# A helical minibinder against an XRE family regulator

The target is a bacterial transcriptional regulator of the XRE family, and the sequence used may represent just one domain.

Target sequence: MRSNIRQLRKQRNISQKVLGEEIGLSQQVISRMERDRSKIQVDVLINLAKYFHVSTDCVLGYCVDGEEENPVETALKMQSAASEDIVAIIENLERMDRMQRKALWHVLATLKRYL

The 68-residue binder consisted of two helices joined by a short loop.

Starting binder: PLSPEDKEELKQLVRELRRLLIRIKRQQMREALRHSRHPKAREEIREAAREEIAYIRRVARKKLEALS

The site spanned two regions of the target. Its C-terminal helices, roughly Ser83 to Leu115, offered a largely hydrophobic surface bordered by charged residues. A more mixed patch, from target Arg37 to Val72, met the binder's loop and the neighbouring helix turns. All structures and binding effects here were computed, and none was measured experimentally.

Each round edited the current lead, initially the starting binder, and was compared with it.

## The loop and its flanks

Round 1 combined Q27I and H38Y, and predicted binding was essentially unchanged. Binder position 27 in helix 1 only grazed the target with either side chain. In the loop, His38 had lain against target Tyr62 and made a backbone hydrogen bond to Asp57, whereas Tyr38 found no stable partner. The binder shifted, and the edits were not kept.

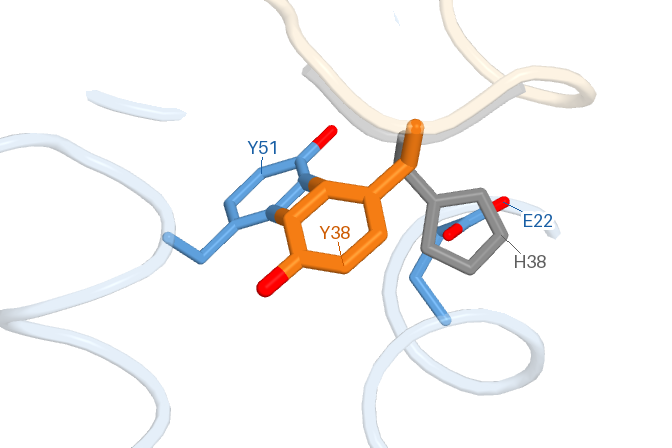
H38Y near target Glu22 and Tyr51, with the old binder overlaid on the new pose (old side chain gray, new orange, target residues blue). These views use one predicted model apiece and draw its polar contacts as dashes; the discussion ignores those that don't recur across predictions.

Q28N and E52I, in round 2, were strongly disfavored by the calculation. Binder Gln28 had rested on target Asp43, while Glu52 in helix 2 touched Gln41 and hydrogen-bonded to the Val42 backbone. Isoleucine would remove Glu52's like-charge clash with Asp43, but also its hydrogen-bonding group. The variant could not be placed reliably, leaving the cause open.

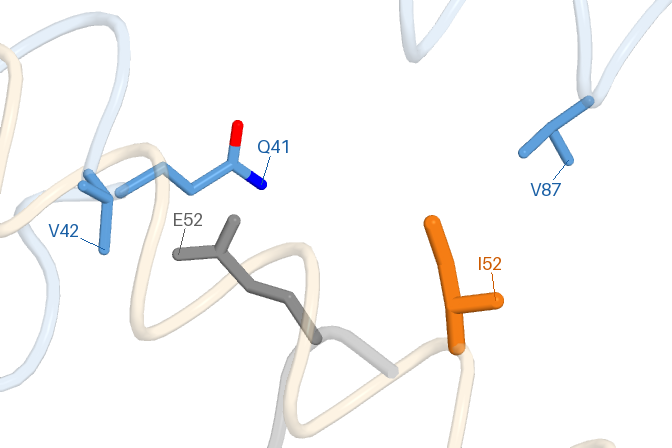
E52I overlaid on the earlier pose, with target Gln41, Val42 and Val87.

With S36Y in round 3, the modelled interaction held about level. The loop serine's hydrogen bond to target Asp57 gave way to a tyrosine that bonded to Asn70 and leaned on Val72. The binder moved and lost its contacts with target Asp43 and Ile46, so gains and losses may have cancelled. The current lead stood.

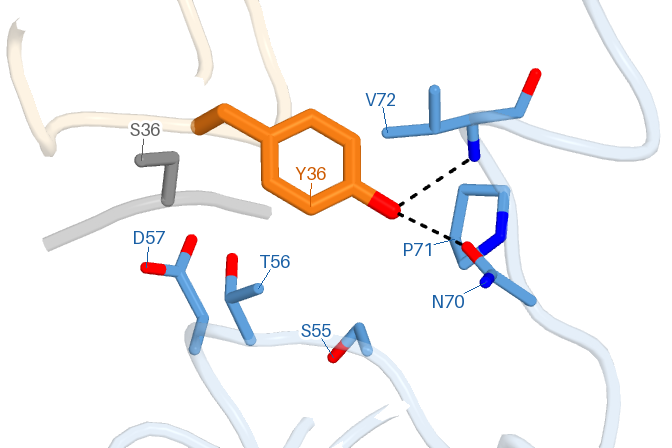
S36Y with target Ser55, Thr56, Asp57, Asn70, Pro71 and Val72.

Round 4 introduced R34M and E44W, which were predicted to diminish binding. Binder Arg34 had merely brushed target Asn70, but Glu44 in helix 2 formed a salt bridge with target Arg37 and a hydrogen bond with Tyr62. Losing that carboxylate was a plausible cause, although the edits were not separated and no dependable pose emerged.

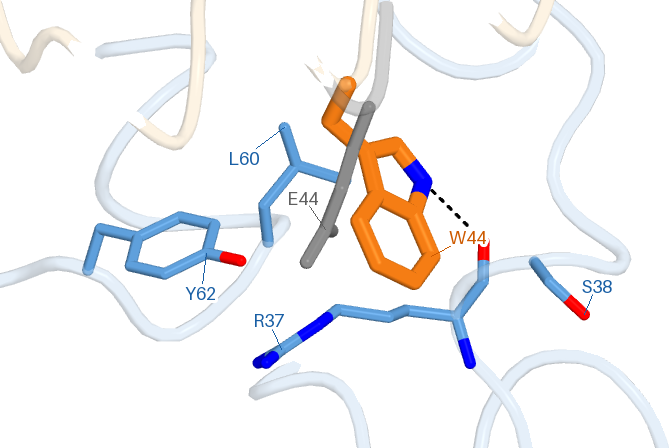
E44W with target Arg37, Ser38, Leu60 and Tyr62.

## The faces of the two helices

The modelled interaction got weaker with E16P and V59I in round 5. Binder Glu16 had lain on target Trp105 and paired with Lys112, and Val59 sat against Val87 and Ile90. Proline tends to break a helix, making it the likelier culprit, but the variant's placement was too uncertain to tell.

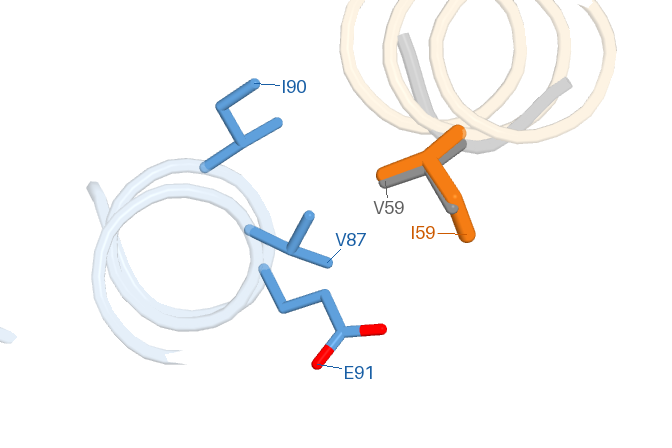
V59I with target Val87, Ile90 and Glu91.

Round 6 made the single edit E51R, which the calculation strongly favored. Glu51 in binder helix 2 had no lasting target contact, while arginine reached the backbone of target Ser38 and hydrogen-bonded to it. Its length probably helped, and a positive charge may also have suited a surface that included target Asp43 and Glu84. This variant became the current lead.

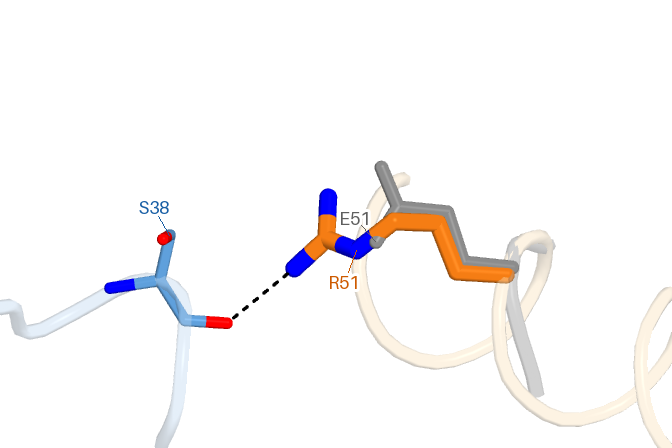
E51R with target Ser38.

I24K and E31Q followed in round 7 and were predicted to diminish binding sharply. Both helix 1 positions kept their target partners, 24 touching Leu115 and 31 touching Ile46. However, the pair added a positive charge and removed a negative one, and binder Leu17 slipped off target Ile86 and Leu104. Neither edit could be blamed individually.

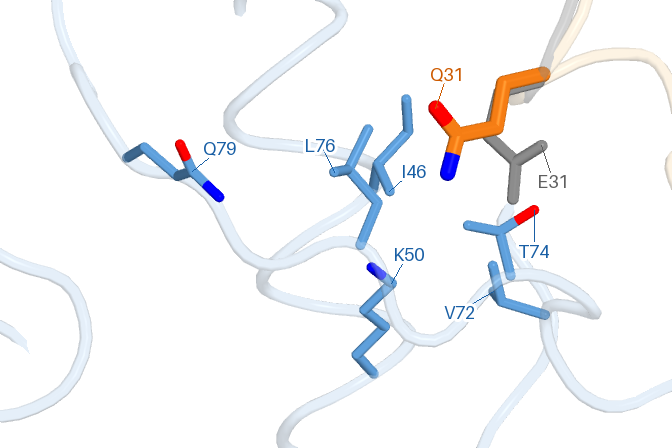
E31Q with target Ile46, Lys50, Val72, Thr74, Leu76 and Gln79.

In round 8, A32G with I45F made the modelled interaction much weaker. Binder Ala32 had nestled against target Ile46 and made a backbone hydrogen bond to Thr56, which glycine only skimmed. In helix 2, Phe45 kept Ile45's contact with target Leu45 but exchanged Leu60 for Val42 and Ile46. Binder His35 also lost its backbone-to-backbone bond with Thr56. A more flexible helix end, a bulky ring, or both may have unsettled this corner.

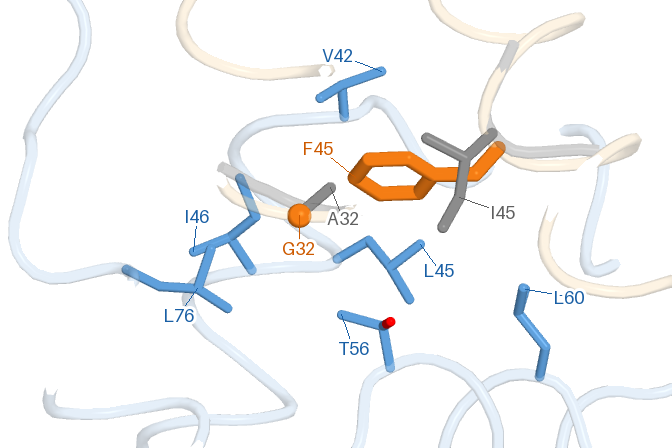
I45F and A32G with target Val42, Leu45, Ile46, Thr56, Leu60 and Leu76.

The calculation disfavored A48E in round 9. The small alanine in binder helix 2 had lightly touched target Ile40 and Val42. Glutamate made no persistent contact and the binder shifted, suggesting that a larger, charged side chain fitted poorly beside these nonpolar residues.

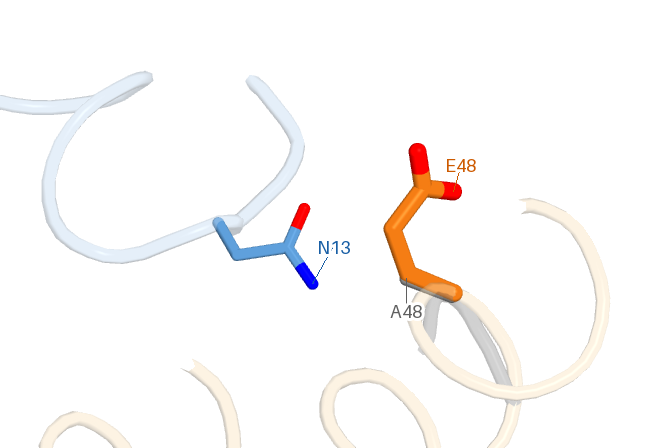
A48E near target Asn13, with the old binder overlaid on the new pose.

## The C-terminal end of helix 1

Round 10 tested E31N alone, and predicted binding fell steeply. Binder Glu31 had lain against target Ile46, and the shorter, neutral asparagine left the binder without a reliable pose. Reach or charge could have mattered, though that packing contact hardly explained so large an effect.

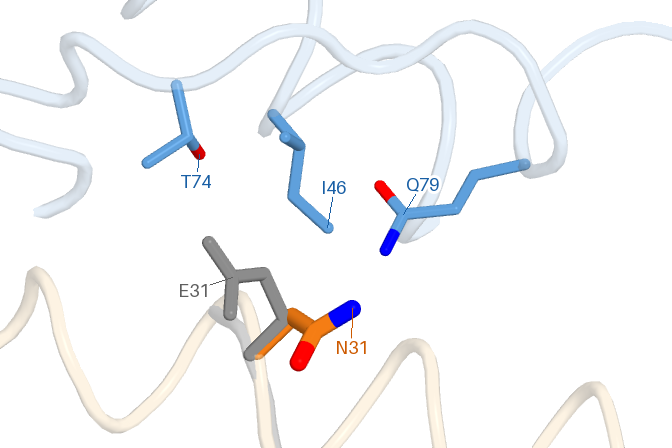
E31N overlaid on the earlier pose, with target Ile46, Thr74 and Gln79.

H35Q and H38K, paired in round 11, weakened the modelled interaction. Binder His35 had hydrogen-bonded to target Thr56 and the Asn70 and Pro71 backbones while resting on Val72, and His38 had engaged Asp57 and Tyr62. Neither replacement held a contact, and the pose moved. Since round 1 had tolerated losing His38, His35 seemed the more important, though Lys38 may have carried its own cost.

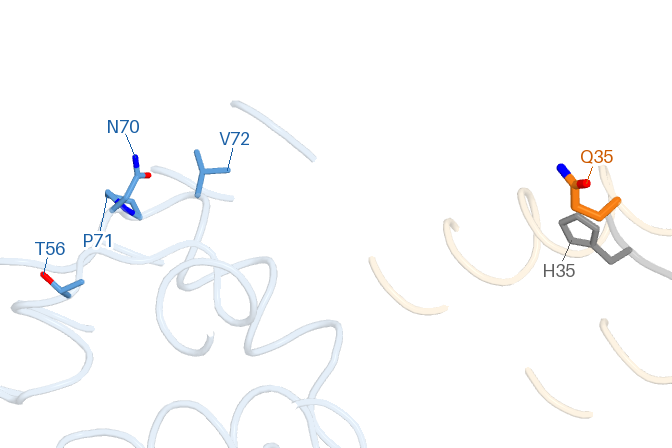
H35Q with target Thr56, Asn70, Pro71 and Val72.

## Along helix 1 and at the interface edges

Round 12 brought Q12R and L21A, which were predicted to boost binding. Binder Arg12 lay on target Trp105 as glutamine had, and Ala21 kept Leu21's contact with Ile86 but not with Ser83. Binder Gln28 gained a hydrogen bond to the target Ser80 backbone. Arginine suits an aromatic face, and alanine may have let the helix settle closer, but their contributions were not separated. The pair entered the current lead.

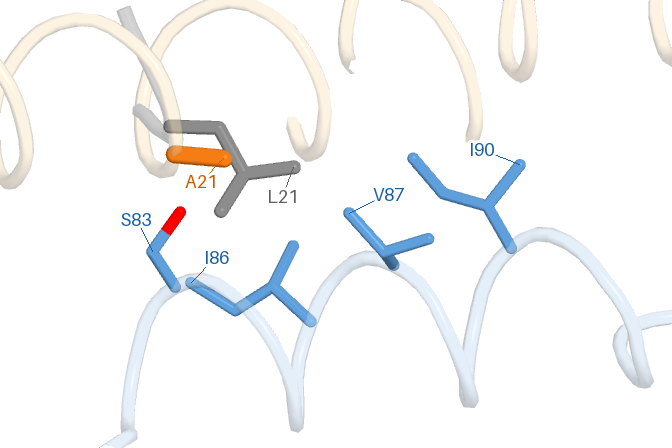
L21A with target Ser83, Ile86, Val87 and Ile90.

V14A and A32P were heavily disfavored by the calculation in round 13. Binder Ala14 only grazed target Ile90, which valine had packed against. Pro32 still touched target Ile46, but the backbone hydrogen bonds from binder positions 32 and 35 to Thr56 disappeared. Proline lacks an amide hydrogen and may have distorted the helix end.

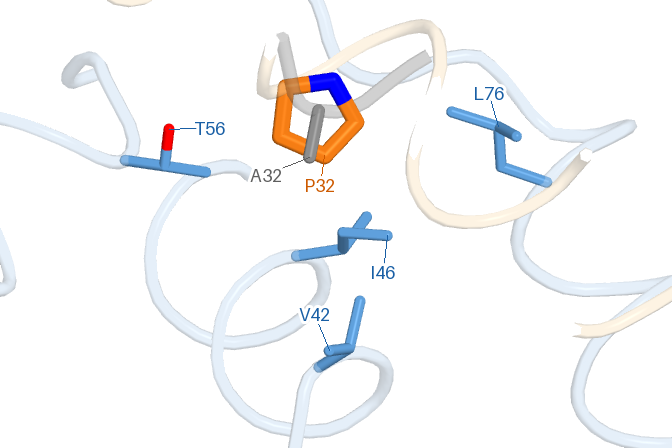
A32P with target Val42, Ile46, Thr56 and Leu76.

For L10V with E31R, in round 14, the modelled interaction got far weaker. The shorter binder Val10 kept target Leu93 but lost Arg101. Arg31 still met target Ile46 despite the reversed charge, while binder Gln28 and His35 lost hydrogen bonds to target Ser80 and Thr56. Either edit could have contributed.

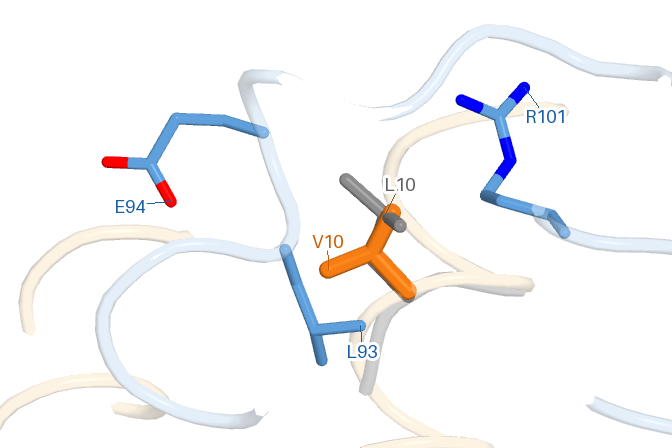
L10V with target Leu93, Glu94 and Arg101.

Round 15 paired L17F with E31Q and was predicted to diminish binding greatly. Binder Phe17 retained leucine's target partners Ile86, Ile90, Leu104 and Leu108 and added Ile89. Gln31 stayed on target Ile46, but binder Lys25 lost its salt bridge to Asp43. Because E31Q had also featured in round 7, the phenylalanine could not be judged by itself.

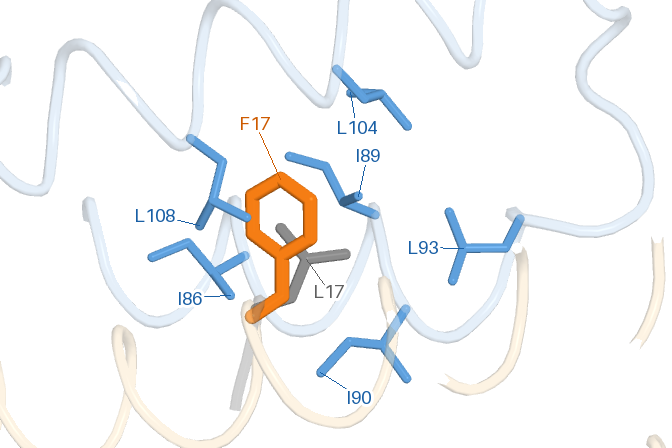
L17F with target Ile86, Ile89, Ile90, Leu93, Leu104 and Leu108.

E31L alone, in round 16, was strongly disfavored by the calculation. The binder's leucine kept target Ile46 and added Leu76, so lost packing did not explain the result. Asparagine, glutamine, arginine and leucine all lacked glutamate's negative charge, which suggested that the charge mattered, although no salt bridge was seen.

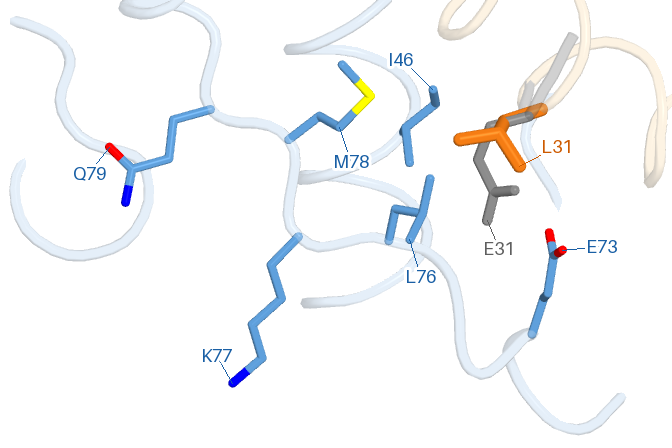
E31L with target Ile46, Glu73, Leu76, Lys77, Met78 and Gln79.

With V14A and R23K in round 17, the modelled interaction got stronger. Binder Ala14 again only brushed target Ile90 and Leu93, and Lys23 preserved arginine's packing and hydrogen bond to the Leu115 backbone. Binder Glu9 gained packing against target Arg101, but the contacts offered little further explanation. The result pointed to proline as the main problem in round 13. Both edits were carried forward.

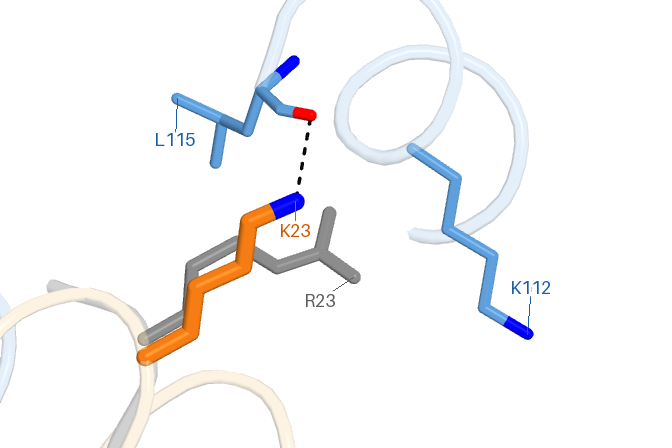
R23K with target Lys112 and Leu115.

P1S and K62R, in round 18, were predicted to boost binding and joined the current lead. Neither the binder's N-terminal residue nor position 62 in helix 2 held a target contact before or after, so the interface did not account for the gain.

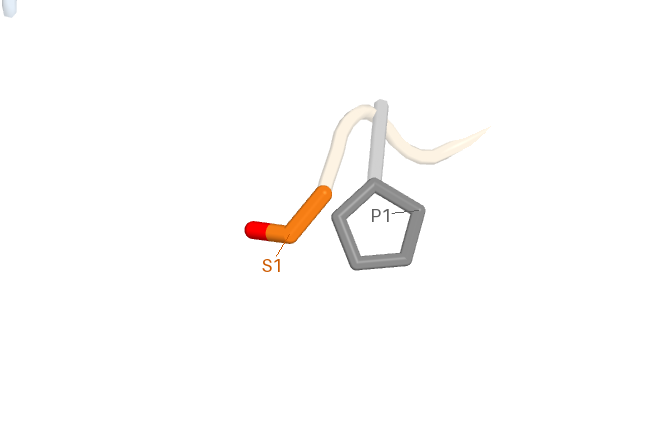
P1S, with no target residue close enough to be drawn.

## The resulting design

The best design carried P1S, Q12R, V14A, L21A, R23K, E51R and K62R. The calculation favored it far above the starting binder and modelled its interface with confidence.

Final binder: SLSPEDKEELKRLARELRRLAIKIKRQQMREALRHSRHPKAREEIREAARREIAYIRRVARRKLEALS

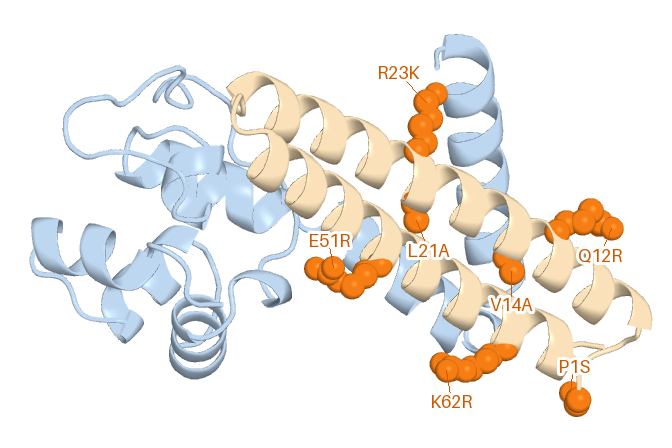
The whole final complex, with the target pale blue, the binder pale orange and side chains differing from the start as orange spheres.

## What the target wants

On the target's C-terminal helices, the predictions favored designs with leucines at binder positions 10, 13, 17 and 20, and valine at 59, covering target Ile86, Ile90, Leu93, Leu104 and Leu108. Alanine sufficed at binder positions 14 and 21. Around this core, binder Asp6 and Glu9 paired with target Arg101, Lys63 paired with Glu94, and Arg12 lay on Trp105, though none was tested in isolation.

The mixed patch was more demanding. The predictions favored binder Glu31 and an arginine at 51 reaching target Ser38, both supported by single edits. Paired edits also argued for keeping binder Ala32 and His35 against target Thr56, and Glu44 against target Arg37 and Tyr62. Loop positions 36 and 38 each tolerated tyrosine without benefit.

The calculations advised against replacing binder Glu31, placing glutamate at 48, or putting proline or glycine into helix 1 at the positions tried. Extra hydrophobic contact alone did not ensure stronger predicted binding.